# Designing a minibinder against the protease HyCI

HyCI is a bacterial endopeptidase that helps mature hydrogenase 3. The site studied here combines nonpolar and charged side chains on its helices with a neighbouring loop. The starting binder is a 66-residue helical protein that faces this site with its second and third helices.

Target sequence: MRPLIKDLFEPVPGGVTLVITVGNGLRSDDGAGPYIAAKAAEPHPGVALLDAGDKPENVLDKAVSFKPARTIIIDAADFGGQPGDIRLLPEDAIPSNTLTTHTFPLPVVAKMIAEDTGSEIFFIGIQPKSMAFGEGLSDEVRAAADLIVQYISA

Starting binder: SREEEEEEEMEEIMEEIGEEETLEGKLELIIEFFMETKSRKVSWELLDLWKKLEKKLEEQEAEEQQ

Here is the predicted structure of the unmutated complex.
């Protein structure tokens, strides 16, 4: 049974919840992650936030140093929803066809964090409206991102 | 020993990566080895290699666009 998304951001007794946001602010709704990181200036005590941008491999050292009990990776993802839909994704629903790109795959990020720290790993996808070159979130994705900012800050 | 097995694993990985002709192909192989290895040490060495090669690929792509 999967937890409700908002419950993932509640404090873990005796532990840290690490949020890693991924995305590219130059690609329309792929900027949801960076937007969340910029807006969540005061995370709830017990929540740490890492803005990985489009190079999540670069935050791995810092991520494991938190020794998180729970890690939440947030990215724009096309899971066939409507723009702005927020969904907890299973690992196999995250795009894993990285063999044709030189982008570091999120499942490997998750594997390395889990193996080093024992952290539970959760993937949250935000359904984009557009991934075209250009800055700015669609209204639907901005609303979704703002909701997640509230969860991180509560 | 575990240390010797990890060194041998990394040596075999480096050989296969060396046989690959393109930077893109090398990066793809590294991802496969990430998913296969059960060694923390190998995983972190692969990460260091990934970062070096990805930087070279970005430089190669920038040159091709000139």
């Amino acid at each position: 049974m999967r937890p409700l998304i908002k419950d993932l951001f509640e404090p873990v007794p005796g532990g840290v919840t690490l949020v890693i946001t991924v995305g590219n602010g130059l690609r329309s709704d792929d900027g949801a992650g960076p937007y969340i990181a910029a807006k969540a200036a005061e995370p709830h005590p017990g929540v740490a936030l890492l803005d990985a941008g489009d190079k999540p491999e670069n935050v791995l050292d810092k991520a494991v140093s938190f020794k998180p009990a729970r890690t939440i990776i947030i990215d724009a993802a096309d899971f066939g929803g409507q723009p702005g839909d927020i969904r907890l994704l299973p690992e196999d629903a995250i795009p894993s066809n990285t063999l044709t790109t030189h982008t570091f795959p999120l499942p490997v990020v998750a594997k390395m964090i889990a193996e080093d720290t024992g952290s539970e790993i959760f993937f949250i996808g935000i359904q984009p409206k557009s991934m075209a070159f250009g800055e700015g979130l669609s209204d639907e994705v901005r609303a979704a991102a703002d909701l997640i900012v509230q969860y991180i800050s509560a | 020993s575990r240390e010797e097995e990890e060194e041998e694993e990394m040596e075999e990985i480096m050989e296969e990566i060396g046989e690959e002709e393109t930077l893109e192909g090398k990066l793809e192989l590294i991802i496969e080895f990430f998913m296969e290895t059960k060694s923390r040490k190998v995983s972190w060495e692969l990460l260091d290699l990934w970062k070096k090669l990805e930087k070279k690929l970005e430089e190669q792509e920038a040159e091709e666009q000139q």

All structures and effects on binding described here come from a prediction model, not from laboratory tests. Mutations are always in the binder, and each design is built on and compared with the baseline, the best design so far.

## The middle of the interface and its surroundings

In what direction, if any, do leucine 47 to isoleucine and glutamate 61 to lysine move predicted binding?

Result: Downward. Ile47 keeps leucine's contacts with target Leu60, Phe104 and Met112 but loses Glu57, while Lys61 gives up a faint contact with target His102. Isoleucine branches closer to the backbone and may fit less well, though either mutation could be responsible.

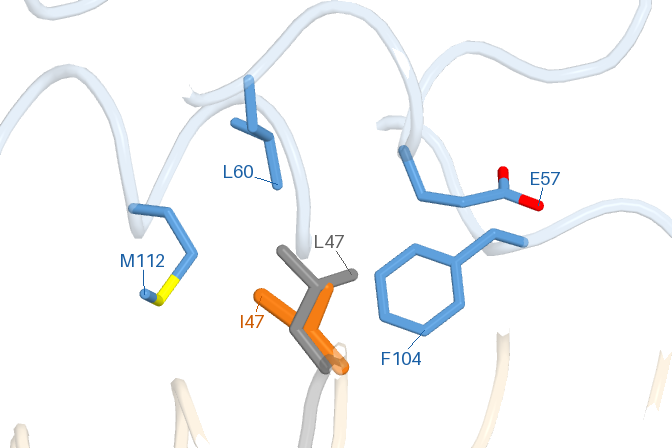
Leucine 47 to isoleucine beside target Glu57, Leu60, Phe104 and Met112, with the old side chain gray, the new one orange and target residues blue. Throughout, dashed lines are the polar contacts of just the one model drawn; the text follows the consensus of the predictions, so the two can differ.

Do phenylalanine 34 to tyrosine and arginine 40 to glutamate compromise predicted binding?

Result: Yes, severely, and the model cannot place the binder reliably. Phe34 lies against target Phe104, Val108 and Met112, where an added hydroxyl may be unwelcome. Arg40 forms a salt bridge with target Asp116, which glutamate would repel. The two effects cannot be separated.

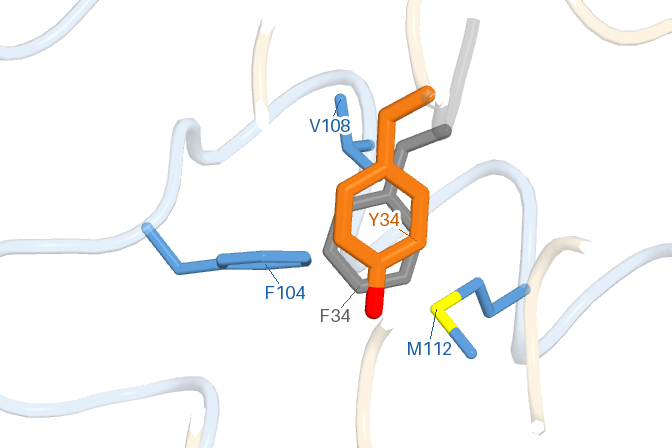
Phenylalanine 34 to tyrosine, with target Phe104, Val108 and Met112.

Good or bad for predicted binding: tryptophan 50 to tyrosine with lysine 51 to leucine?

Result: Neither, so the baseline stays. The smaller Tyr50 keeps target Glu57 and Phe104 but no longer reaches His102 or Thr103. Leu51 rests against target Glu57 as lysine does. Keeping an aromatic ring beside Phe104 may be enough.

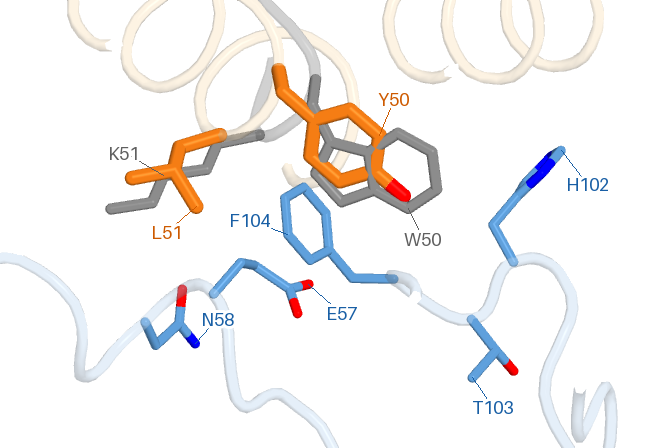
Tryptophan 50 to tyrosine and lysine 51 to leucine, with target Glu57, Asn58, His102, Thr103 and Phe104.

Which way, if any, does glutamate 15 to alanine move predicted binding?

Result: It stays put, as does the baseline. Position 15 is on the binder's first helix, and neither side chain makes lasting contact with the target.

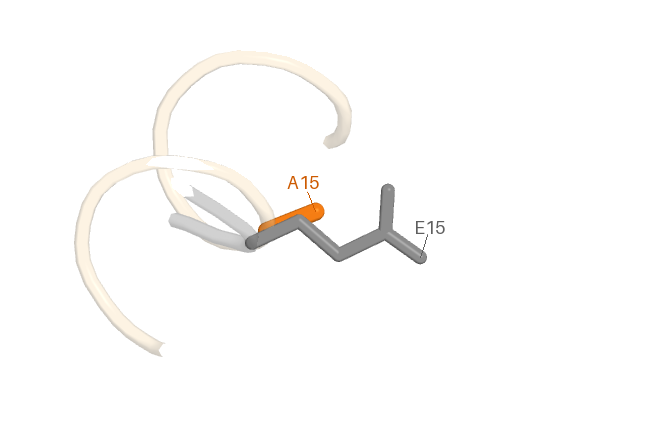
Glutamate 15 to alanine, with no target residue near enough to draw.

## Along the target's loop and nonpolar patch

Does methionine 35 to tyrosine compromise predicted binding?

Result: No, it is an improvement and becomes the baseline. Met35, on the second helix, touches only target Val108, whereas Tyr35 also covers Pro107. Aromatic rings sit well against proline, which may explain the gain. Binder Arg40 also picks up target Glu115, and binder Ser43 meets target Met112.

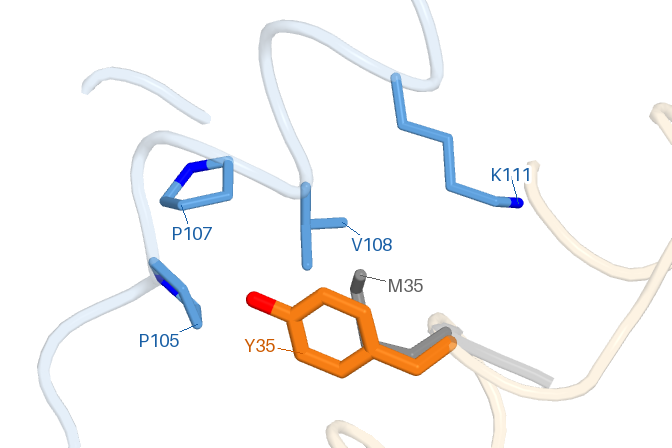
Methionine 35 to tyrosine, with target Pro105, Pro107, Val108 and Lys111.

Is glutamate 54 to lysine good or bad for predicted binding?

Result: Neither, and it is not kept. Glu54, on the third helix, has a salt bridge with target Lys55 and a hydrogen bond to His102. Lys54 instead bonds to the backbone of target Thr101 and His102, apparently an even trade despite the reversed charge.

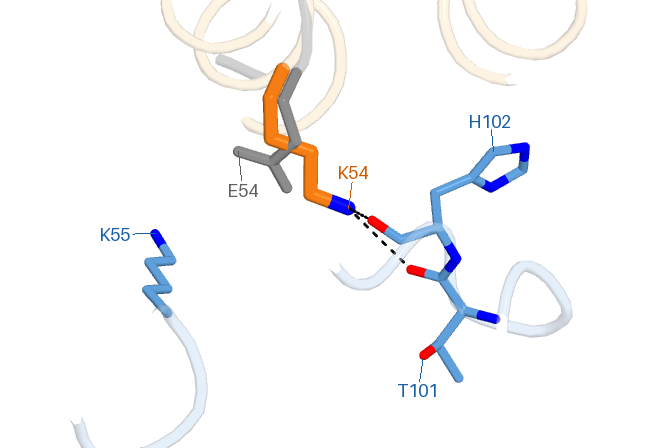
Glutamate 54 to lysine, with target Lys55, Thr101 and His102.

In what direction, if any, does leucine 47 to phenylalanine shift predicted binding?

Result: Downward. The ring touches the same target residues as leucine, but binder Tyr35, Arg40 and Ser43 lose target Pro107, Glu115 and Met112, respectively. Extra bulk in the middle of the interface may disturb the fit around it.

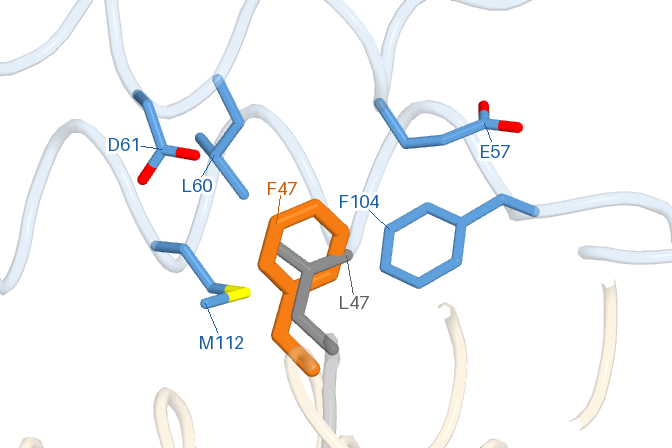
Leucine 47 to phenylalanine, with target Glu57, Leu60, Asp61, Phe104 and Met112.

Does leucine 27 to lysine weaken predicted binding?

Result: No, it roughly matches the baseline, which stays. Leu27, on the second helix, leans on target His102, while Lys27 hydrogen-bonds to the backbone of target Thr101. This edge seems to accept either a nonpolar or a polar contact.

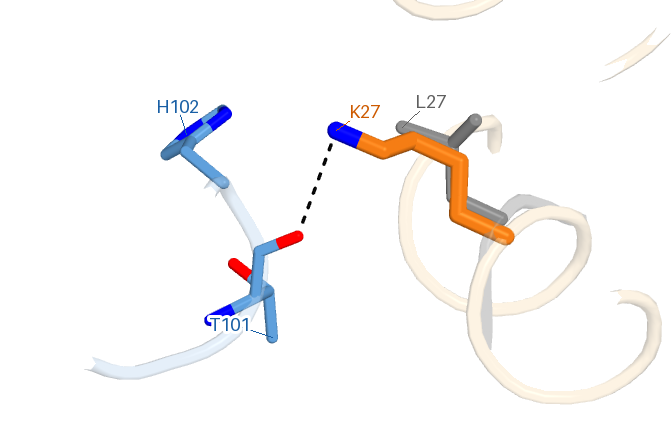
Leucine 27 to lysine, with target Thr101 and His102.

## Around target Leu60, Phe104 and Met112

Good or bad for predicted binding: leucine 47 to aspartate?

Result: Very bad, with no dependable binding position found. Aspartate would put a charge among the target's nonpolar Leu60, Phe104 and Met112, close to its acidic Glu57. Lost packing, the cost of shedding water and repulsion probably all contribute.

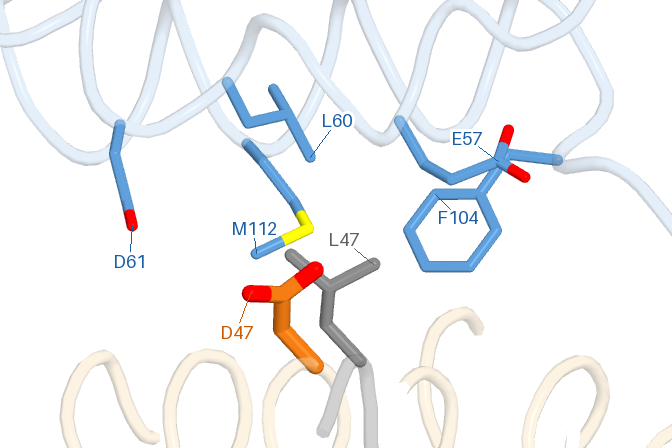
Leucine 47 to aspartate, with target Glu57, Leu60, Asp61, Phe104 and Met112.

Where, if anywhere, do glutamate 28 to glutamine and leucine 47 to asparagine take predicted binding?

Result: Far downward. Gln28 loses only a glancing contact with target Thr101. Asn47 merely grazes the target residues that leucine sits firmly against, making it the likelier cause. Even without a charge, a polar group seems a poor match for this hollow.

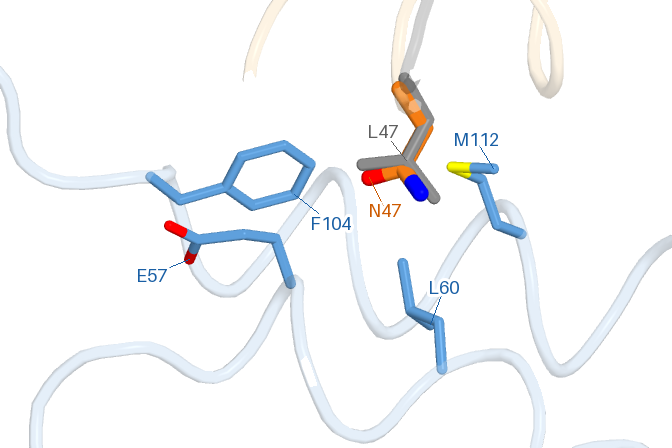
Leucine 47 to asparagine, with target Glu57, Leu60, Phe104 and Met112.

Does phenylalanine 34 to proline compromise predicted binding?

Result: Yes, greatly. Pro34 keeps target Val108 and the backbone hydrogen bond to Lys111, but cannot reach Phe104 or Met112. Proline may also distort the second helix, which fits binder Glu28 and Ile31 newly touching target Leu99.

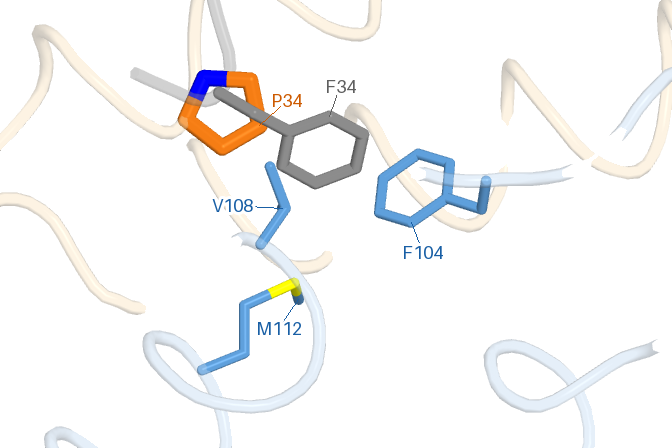
Phenylalanine 34 to proline, with target Phe104, Val108 and Met112.

Is leucine 47 to tryptophan good or bad for predicted binding?

Result: Very bad. Trp47 keeps leucine's partners and adds a hydrogen bond to target Asp61, with which binder Lys51 also forms a salt bridge. Yet binder Arg40, Ser43 and Lys51 each lose a packing contact. The large ring probably crowds the site, and the new bonds do not compensate.

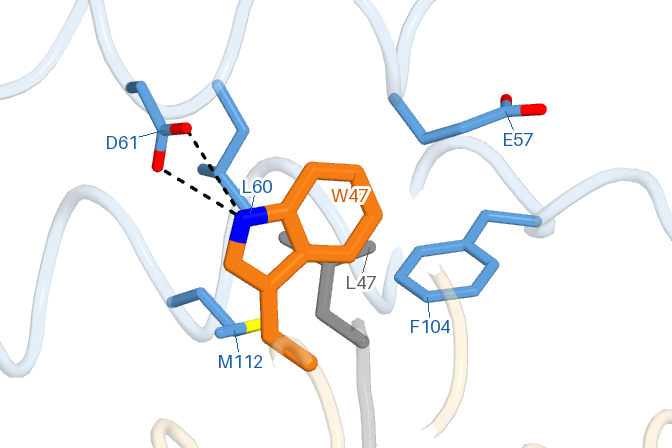
Leucine 47 to tryptophan, with target Glu57, Leu60, Asp61, Phe104 and Met112.

In what direction, if any, do arginine 40 to tyrosine and leucine 47 to tryptophan move predicted binding?

Result: Sharply downward, leaving the binder's placement unresolved. Tyrosine removes the positive charge beside target Glu115 and Asp116. Since Trp47 alone already brings a large predicted loss, Tyr40's share is unknown.

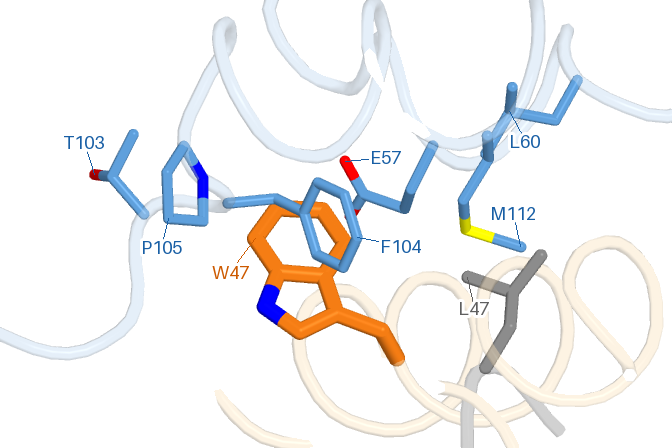
Leucine 47 to tryptophan, laid onto the earlier design's pose, with target Glu57, Leu60, Thr103, Phe104, Pro105 and Met112.

## The binder's second and third helices

Do tryptophan 44 to arginine and glutamate 54 to histidine harm predicted binding?

Result: Yes. Trp44 spans target Leu60, Asp61, Val64 and Met112 and hydrogen-bonds to Asp116, whereas Arg44 offers only a salt bridge with Asp61. His54 loses target Lys55 but bonds to the backbone of Thr101 and His102, much as the tolerated lysine does. That points to the missing tryptophan as the likelier cause.

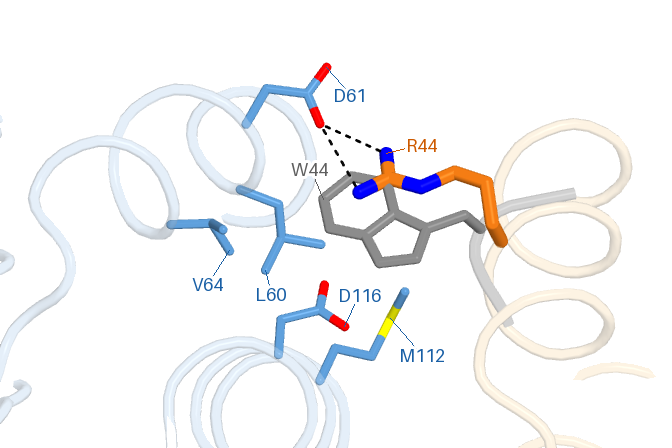
Tryptophan 44 to arginine, with target Leu60, Asp61, Val64, Met112 and Asp116.

Good or bad for predicted binding: isoleucine 31 to phenylalanine?

Result: Very bad. Ile31 rests on target Pro105, and Phe31 touches Phe104 as well. Elsewhere, binder Arg40 loses target Glu115 and binder Glu54 loses its salt bridge with target Lys55. The ring may be too bulky, though the contacts alone do not explain so large a drop.

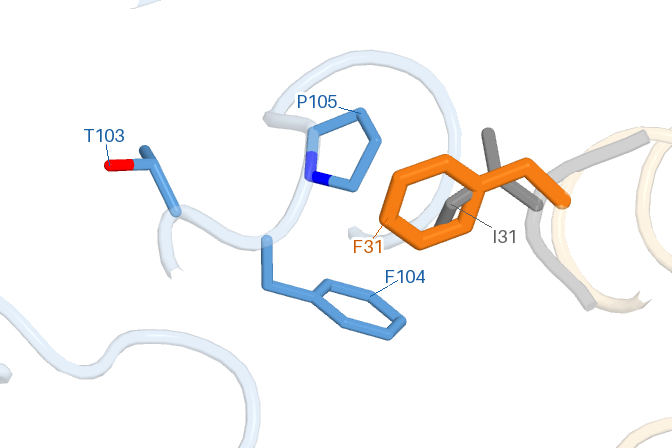
Isoleucine 31 to phenylalanine, with target Thr103, Phe104 and Pro105.

Which way, if any, do glutamate 24 to arginine and serine 43 to methionine move predicted binding?

Result: Downward. Arg24 turns a faint contact with target Thr101 into a hydrogen bond. Met43 reaches target Lys111 in addition to serine's partner Met112, while binder Phe34 loses Met112. Methionine may crowd its neighbour, but neither mutation is tested alone.

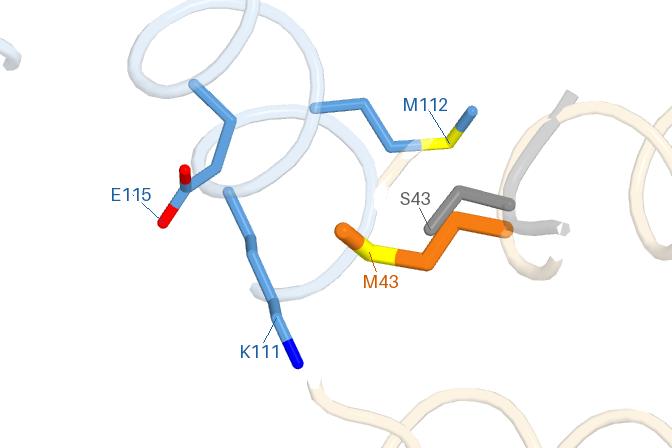
Serine 43 to methionine, with target Lys111, Met112 and Glu115.

Does phenylalanine 34 to leucine compromise predicted binding?

Result: No, it improves it, and this design becomes the baseline. Leu34 gives up target Met112 but keeps Phe104, Val108 and the backbone bond to Lys111. Binder Tyr35 now reaches target Pro105 too. Leucine may let the helix settle closer while still covering Phe104, which proline fails to do.

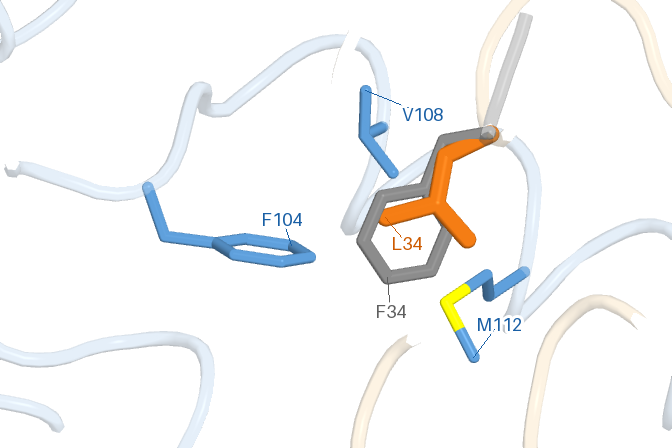
Phenylalanine 34 to leucine, with target Phe104, Val108 and Met112.

Are glutamate 5 to arginine and glutamate 54 to aspartate good or bad for predicted binding?

Result: Good, and both enter the baseline. In the preceding baseline, Glu54 only brushes target Lys55 and His102. The shorter Asp54 sits against His102 and hydrogen-bonds to it. Position 5 has no lasting target contact with either residue, so Asp54 is the more plausible cause, though an indirect effect of Arg5 remains possible.

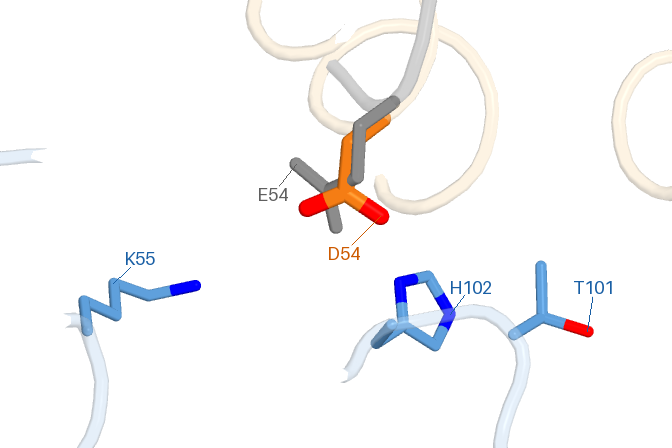
Glutamate 54 to aspartate, with target Lys55, Thr101 and His102.

In what direction, if any, do isoleucine 31 to leucine and threonine 37 to serine move predicted binding?

Result: Downward. Leu31 keeps the contacts that isoleucine now has with target Phe104 and Pro105. Ser37, in the binder's loop, keeps the backbone bond to target Lys111. Binder Tyr35 loses target Pro107, hinting at a shifted fit, but the contacts do not show which mutation is responsible.

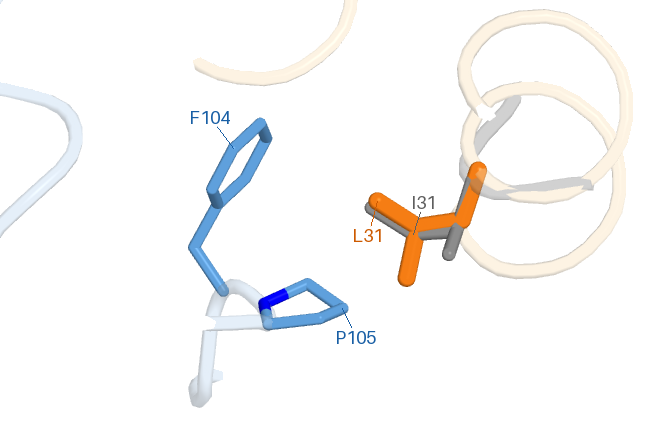
Isoleucine 31 to leucine, with target Phe104 and Pro105.

## The whole interface

The best design carries glutamate 5 to arginine, phenylalanine 34 to leucine, methionine 35 to tyrosine and glutamate 54 to aspartate. It is predicted to bind far better than the starting binder, and the model is confident in its interface.

Final binder: SREEREEEEMEEIMEEIGEEETLEGKLELIIEFLYETKSRKVSWELLDLWKKLDKKLEEQEAEEQQ

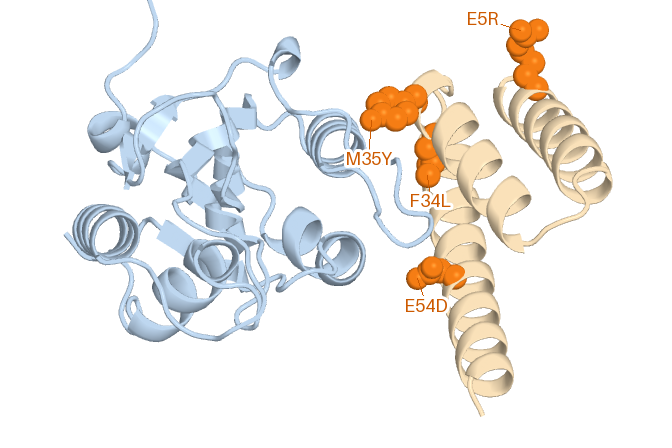
The final complex, with the target pale blue, the binder pale orange and side chains that differ from the start as orange spheres.

The predictions favor closely fitted nonpolar side chains over the target's Leu60, Phe104, Pro105, Val108 and Met112. Leucine is preferred at binder position 47, where every replacement tried fares worse, alone or paired. Position 34 does best with leucine and position 31 with isoleucine. Aromatic rings suit position 35, where tyrosine covers the target's prolines, and apparently position 44, where tryptophan spans target Leu60, Val64 and Met112, and position 50, beside target Phe104.

Around this core, the favored design pairs Arg40 with target Asp116, keeps a small Ser43, and makes backbone hydrogen bonds from positions 34 and 37 to target Lys111. The edge near target Thr101 and His102 is more forgiving: binder positions 27 and 54 both accept lysine, and the best design uses aspartate at 54.

The predictions argue against polar or aromatic residues at binder position 47, phenylalanine at 31 and proline at 34. They also suggest that an extra hydrogen bond or salt bridge does not make up for a poorer fit in the nonpolar core.